Biochemist: The target is a serine/threonine protein kinase from Mycolicibacterium insubricum, possibly just one domain, and the binder is a nanobody, numbered sequentially.

Target: MLPPGIDGNGCAPDTAGSTQPSIVCKGSGTAGDPSRLTLTGAGDKAGLDAAFNQVVNRTKVVLCPGNIQSPGPWRRSAAPQVSAGTLMCGWQDKTPVVAWTDESRLLVVVAEGAPGVDALTALYRWWTTHS

Starting nanobody: QVQLVESGGGLVQTGGSLRLSCAASGRISSNYLMGWFRQAPGKEREFVSSISWSGDYTFYANSVKGRFTISRDNAKNTVYLQMNSLKAEDTAVYYCAAFSGPIAGWYDSEGAEYWGQGTQVTVSS

The two are predicted to dock like this:
Amino acid sequence: MLPPGIDGNGCAPDTAGSTQPSIVCKGSGTAGDPSRLTLTGAGDKAGLDAAFNQVVNRTKVVLCPGNIQSPGPWRRSAAPQVSAGTLMCGWQDKTPVVAWTDESRLLVVVAEGAPGVDALTALYRWWTTHS
Amino acid sequence: QVQLVESGGGLVQTGGSLRLSCAASGRISSNYLMGWFRQAPGKEREFVSSISWSGDYTFYANSVKGRFTISRDNAKNTVYLQMNSLKAEDTAVYYCAAFSGPIAGWYDSEGAEYWGQGTQVTVSS
């Protein structure tokens, strides 16, 4: 159950270190693409929120590019009347992070990029084309 | 492969009306959200209005609610912005945008897949 644009060849399950199923995917190496993508499934909404909050708690949260609320709702263009989940932009040390939930799939996704001056903006632009 | 072409801009007096059109060429799927943004000189581009593919859901910036109306005609692949009761502050280049991916917050210009070239609207007293 991979997000659009992610090649499964660099992904591996991580069942030994988690009580919830996780997959860790390596990035393509392309500038602006994530260097690491972690996907964690939850059993229900409460578990989803708890898993996402753990990511938020270890992140220096900032506004998403364009002064967008973070954490805040995100929507699919095909169904903009309802929130699809929660999105957060931030930094874990020098690593830019874009993390989000997909409530319909009970999935937490954490995208990490390479460090750099505009790295969060580049990673966010990746997110706008790959979720 | 989608080109967006705006038209209908021009010079208009305060209190007047204009109707902008955004014609799309190429394939637009049912998952696209279409919108209008504007940029005044020296300011950042800001959201104006958006409309779902079906036309059932419309969204407006607070500054234009009650004055502007967005609509679309899917048979013509065209989105319209009817602008009434125009004010000097509405002077800007108006851009049409198309979104097929996720949209953060209310109205995220960074997520637009396609942009038009813009049409100038000038409101004078």

What is the site like?

Structural biologist: It combines a loop-rich stretch of the target, P65 to Q81, with a helix bearing Y124, R125, W127 and T128. Nothing here is measured: structures and outcomes alike come from a prediction model's assessment of the interface.

Biochemist: Each variant makes swaps in the nanobody and faces the incumbent, the best design so far. What do F99K and W106P do in CDR3?

Structural biologist: They are predicted to boost binding, and both stay. Position 99 trades a backbone hydrogen bond to target S77 for light contact with S77 and T128, while 106 has no steady contact either way. Binder G105 switches its hydrogen bond from target P73 to R75. Neither swap can be credited alone.

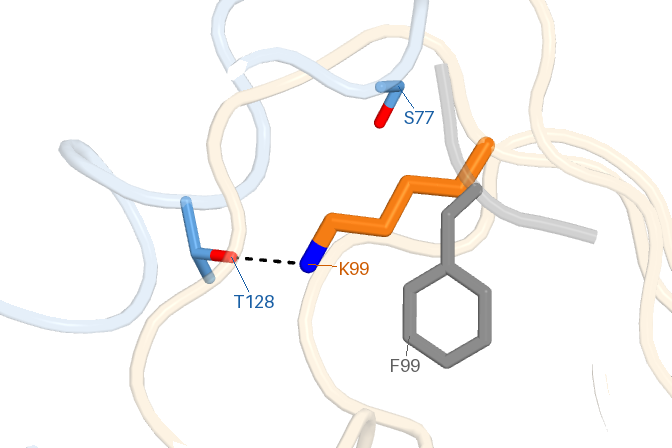
F99K beside target S77 and T128, with the old side chain gray, the new orange and target residues blue. In every panel, a dashed line is a polar contact in that particular model; the text counts only contacts that most of the models share.

Biochemist: L33V in CDR1, with P102A in CDR3?

Structural biologist: That ranks far worse, with no reliable pose. L33 rests on target S77, and P102 on W74, W127 and T128. Proline's rigid ring suits aromatic surfaces, so alanine may sacrifice both packing and loop shape.

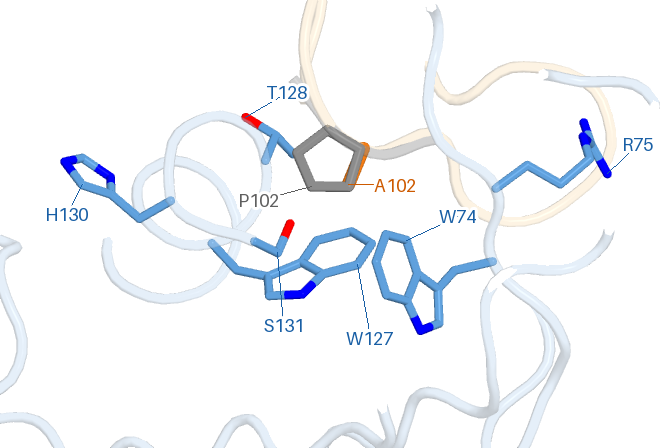
P102A near target W74, W127 and T128.

Biochemist: S29D in CDR1, plus D108N, E110I and A112V in CDR3?

Structural biologist: This outperforms in silico and becomes the incumbent. Position 110 exchanges a salt bridge with target R125 for packing against P65, Y124 and R125, suggesting that this patch welcomes a hydrophobic group. N108 still grazes target I68, while 29 and 112 make no steady contact. Binder K99 gains a hydrogen bond to target T128's backbone.

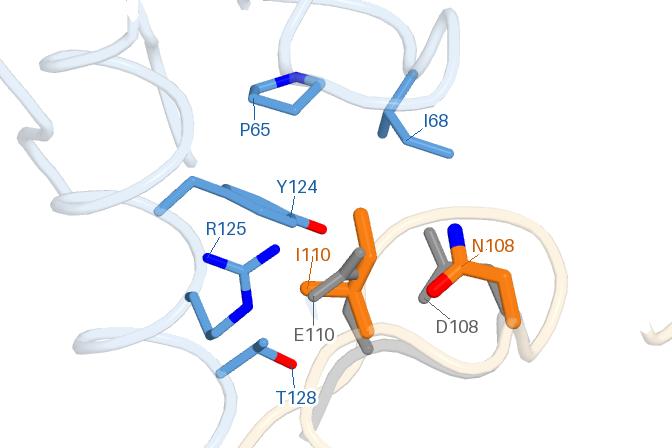
E110I and D108N with target P65, I68, Y124 and R125.

Biochemist: Y32A, S52T, G101D and I103F, across all three CDRs?

Structural biologist: They rank much worse, and the model cannot place the nanobody confidently. In the incumbent, Y32 brushes target S77 and S52 packs against P80. G101 and I103 hydrogen-bond through their backbones to target S77 and R75, a close approach that larger side chains might obstruct.

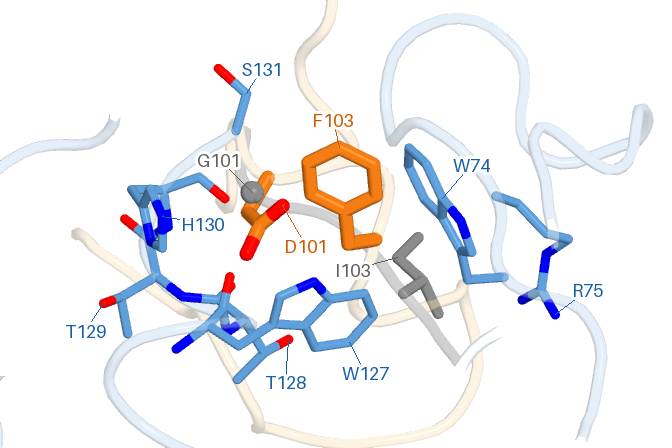
I103F and G101D on the earlier pose, near target W74, R75 and W127.

Biochemist: What about Y32Q and S52D?

Structural biologist: The pair is predicted to weaken binding. Q32 loses the light touch on target S77, and D52 still meets P80. A carboxylate against a nonpolar ring could be costly, though the contacts change little.

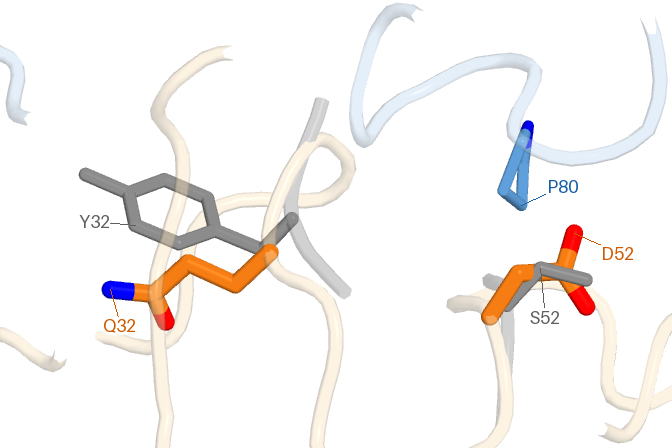
S52D and Y32Q with target P80.

Biochemist: Y57W in CDR2 and G111N in CDR3?

Structural biologist: These underperform badly in silico. W57 keeps tyrosine's contacts with target P80 and Q81. N111 presses on target T128, which glycine only skims, and binder K99 and P102 each lose a hydrogen bond to that threonine. The added side chain may crowd it.

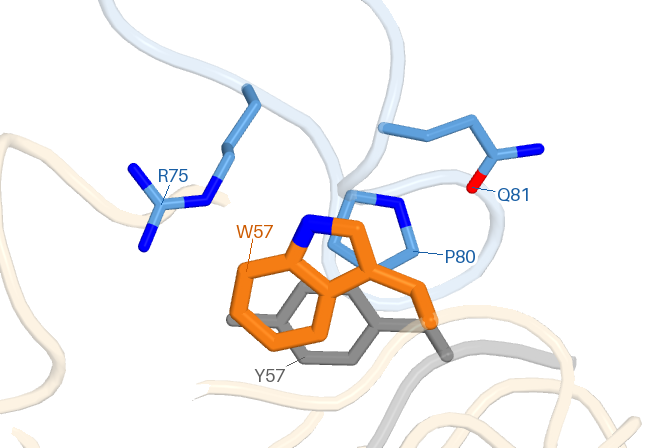
Y57W with target R75, P80 and Q81.

Biochemist: N31L in CDR1, with P102Q, I103E and A104W?

Structural biologist: The variant ranks far worse, without a dependable pose. N31 only grazes target S77 and A78, but positions 102 to 104 cover W74, R75 and W127. Two polar replacements and a bulky indole probably spoil that fit.

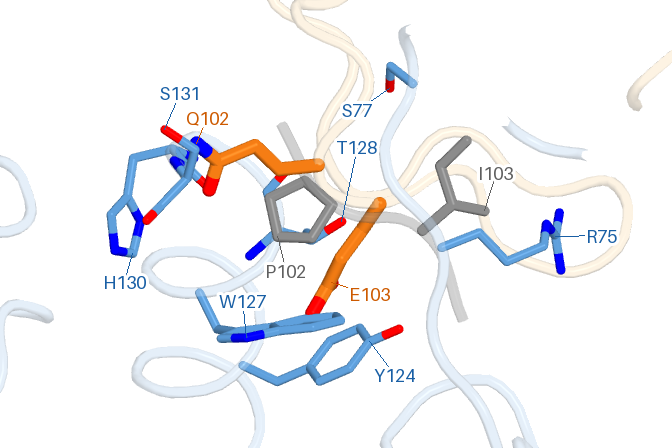
P102Q and I103E on the earlier pose, near target R75, W127 and T128.

Biochemist: S100R and P102E?

Structural biologist: Predicted binding is greatly diminished, and placement is uncertain. S100 lightly touches target S77, where arginine may not fit. Glutamate brings charge to where proline lies against the target's two tryptophans.

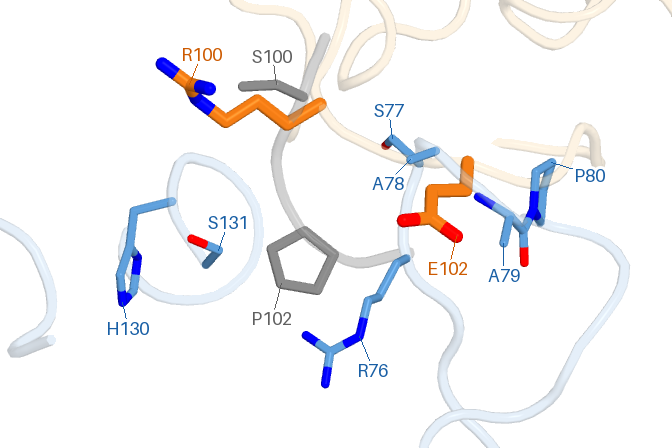
P102E and S100R on the earlier pose, near target R76, S77 and A78.

Biochemist: L33F and I103L?

Structural biologist: They rank far worse, again with no trustworthy pose. Both original residues pack on target S77, and I103 also on R75. The replacements remain hydrophobic, so shape seems to matter at one or both positions.

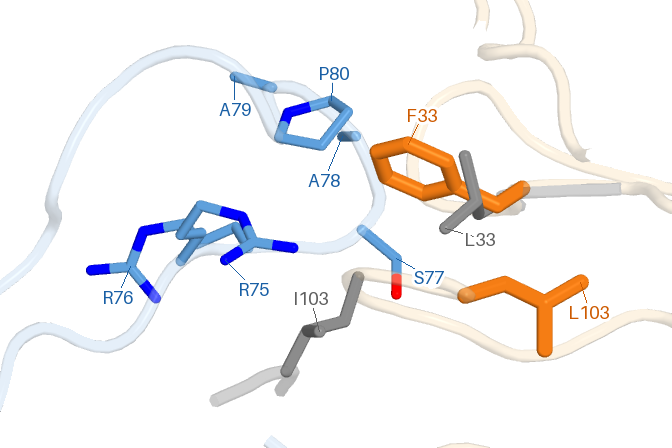
I103L and L33F on the earlier pose, near target R75, S77 and P80.

Biochemist: S100G with A104P?

Structural biologist: This is predicted to bind much more weakly. G100 makes only light contact. P104 keeps alanine's contact with target W127 and adds I68, but binder G105 loses its hydrogen bond to target R75. Proline may distort the loop, or glycine loosen it.

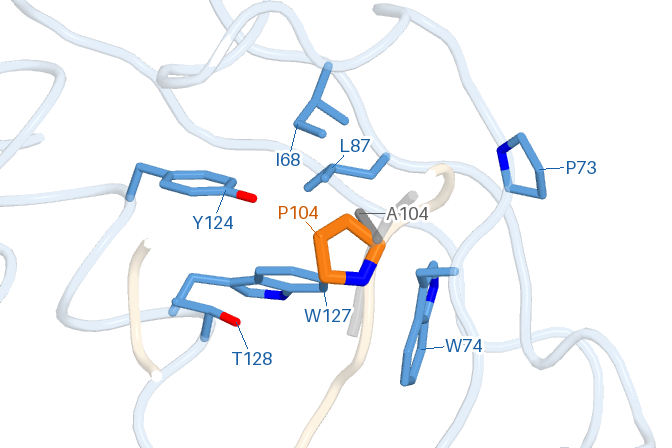
A104P with target I68, W74 and W127.

Biochemist: Y57W together with G101R?

Structural biologist: It ranks much worse, and no convincing pose emerges. The earlier W57 variant still docks against target P80 and Q81, so I suspect arginine, which may not fit where glycine's backbone bonds to target S77.

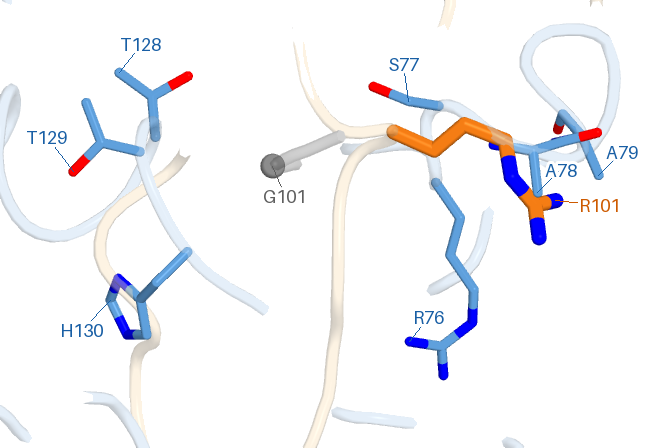
G101R on the earlier pose, near target R76, S77 and T128.

Biochemist: L33S, K99Y, A104L and G111L?

Structural biologist: They underperform heavily in silico, leaving the pose unresolved. Serine shrinks the side chain lying on target S77, tyrosine removes the lysine that bonds to T128, and the leucines add bulk beside W127 and T128. Any could contribute.

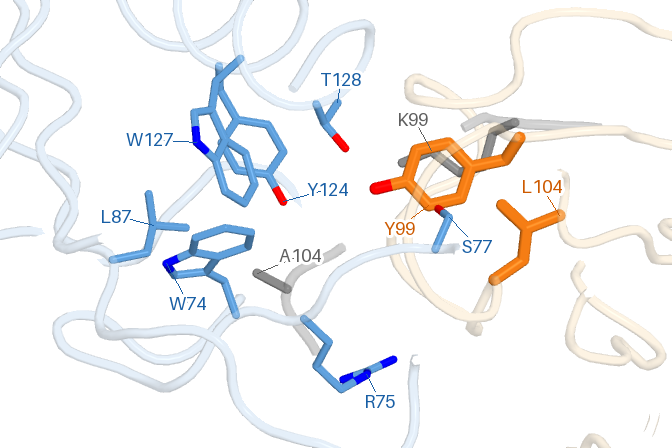
A104L and K99Y on the earlier pose, near target W74, W127 and T128.

Biochemist: I110G and G111A?

Structural biologist: These are predicted to weaken binding sharply. G110 gives up packing on target P65, Y124 and R125, merely brushing R125 and T129. A111 leans on target T128, and binder K99 and P102 each lose a hydrogen bond there, as with N111. Even a methyl may be too much.

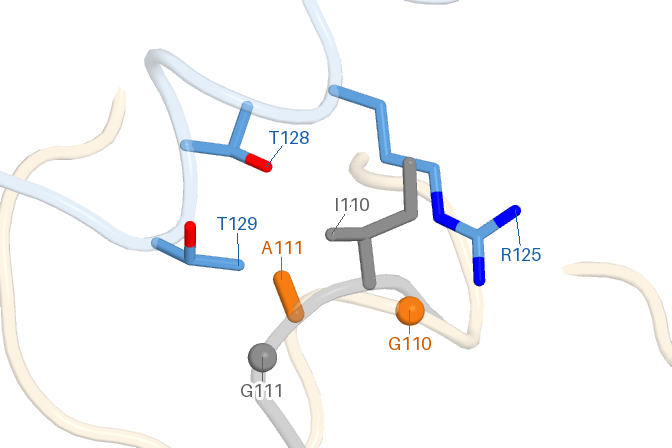
I110G and G111A near target R125, T128 and T129, with the old binder laid onto the new pose.

Biochemist: S52R, G101H, P102T and G111L?

Structural biologist: That ranks far worse, with no credible placement. Three small residues beside target P80, S77 and T128 become large, and the proline against the tryptophans goes. Crowding is plausible, but no single cause stands out.

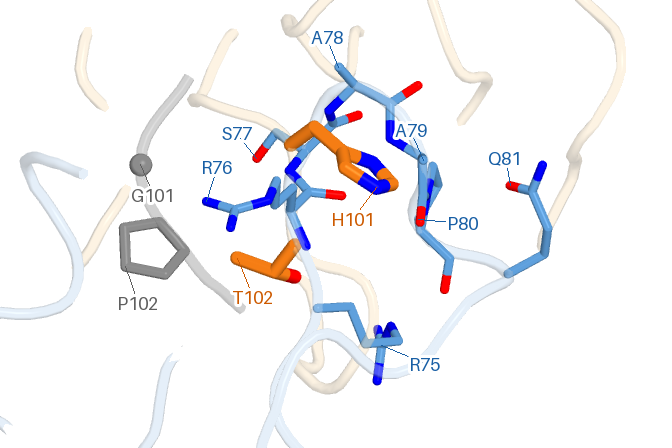
P102T and G101H on the earlier pose, near target R75, R76 and S77.

Biochemist: I103Y and A104V?

Structural biologist: They are predicted to diminish binding. Y103 holds on to target R75 but loses S77, while V104 reaches beyond W127 to I68, W74 and L87. However, binder K99 and P102 each lose a hydrogen bond to target T128, and G105 its bond to R75. The extra packing apparently fails to compensate.

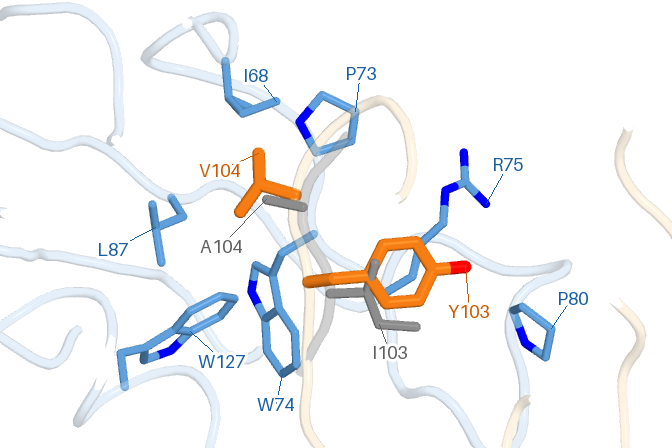
A104V and I103Y with target I68, W74, R75, L87 and W127.

Biochemist: G105D and G111H?

Structural biologist: The pair ranks worse. D105 trades the backbone bond to target R75 for contact with I68. H111 bonds to target Y124 and packs on T128, and binder N108 gains a bond to target G66. But binder K99 and P102 lose their bonds to target T128, again suggesting crowding.

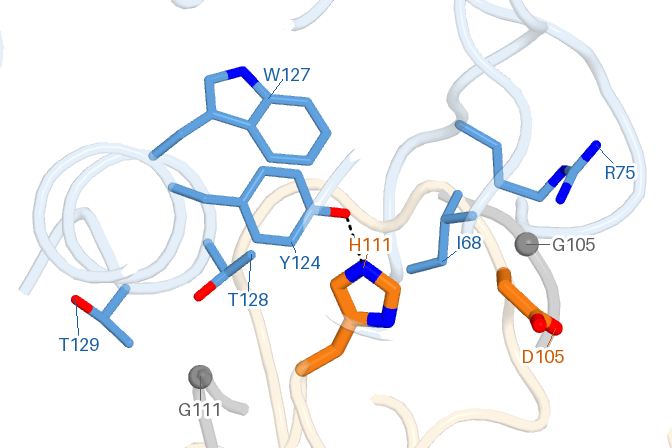
G111H and G105D with target I68, R75, Y124 and T128.

Biochemist: I103R and G105S?

Structural biologist: Predicted binding is far weaker, and the pose is uncertain. Both original residues bond through their backbones to target R75. Another arginine could repel it, and serine may resist a conformation that glycine allows.

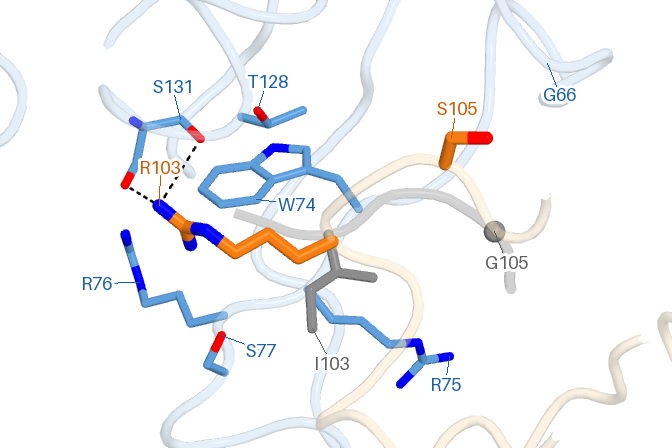
I103R and G105S on the earlier pose, near target W74, R75 and R76.

Biochemist: Y107F and S109P in CDR3?

Structural biologist: These are predicted to strengthen binding, and both are kept. Neither position steadily touches the target before or after, yet binder N108, between them, gains hydrogen bonds to target Y124 and the backbone of P65. Proline may stiffen the loop and orient N108, though the swaps are not separated.

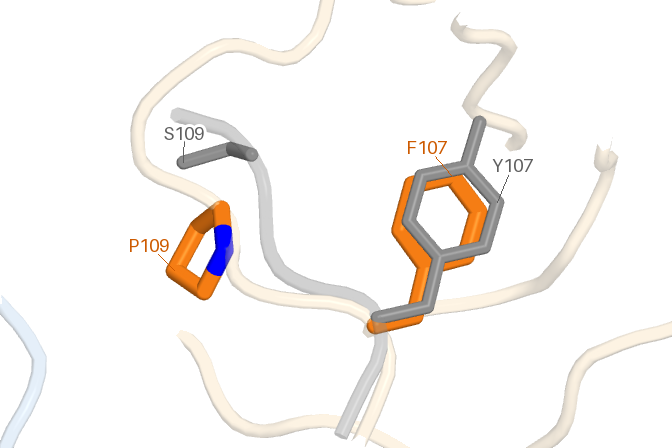
Y107F and S109P, with no target residue close enough to draw.

Biochemist: Which design is best overall?

Structural biologist: That last variant, which ranks far better than the start and has a confidently predicted interface. It carries S29D, F99K, W106P, Y107F, D108N, S109P, E110I and A112V.

Final nanobody: QVQLVESGGGLVQTGGSLRLSCAASGRIDSNYLMGWFRQAPGKEREFVSSISWSGDYTFYANSVKGRFTISRDNAKNTVYLQMNSLKAEDTAVYYCAAKSGPIAGPFNPIGVEYWGQGTQVTVSS

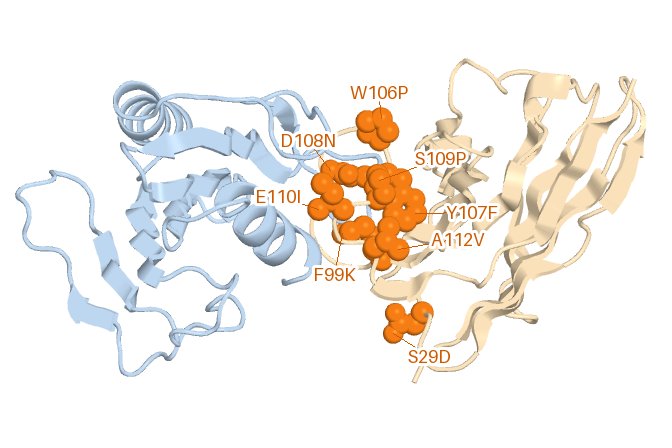
The final complex, with the target pale blue, the binder pale orange and side chains differing from the start as orange spheres.

Biochemist: So what does this target want from a binder?

Structural biologist: The predictions favor a closely fitting CDR3 that bridges the target's loop and helix. Binder G101, I103 and G105 supply backbone hydrogen bonds to target S77 and R75, while P102 and a small A104 lie against the tryptophans. Along the helix, they favor lysine at 99 bonding to target T128, asparagine at 108 bonding to Y124 and P65, hydrophobic isoleucine at 110, and glycine at 111. Binder L33, S52 and Y57 add packing on target S77, P80 and Q81.

Since the swaps come in groups, individual preferences remain inferences. Still, the predictions argue against bulk or charge at 101 to 105, replacing P102, any side chain at 111, and extra packing bought at the cost of the hydrogen bonds to target R75 and T128.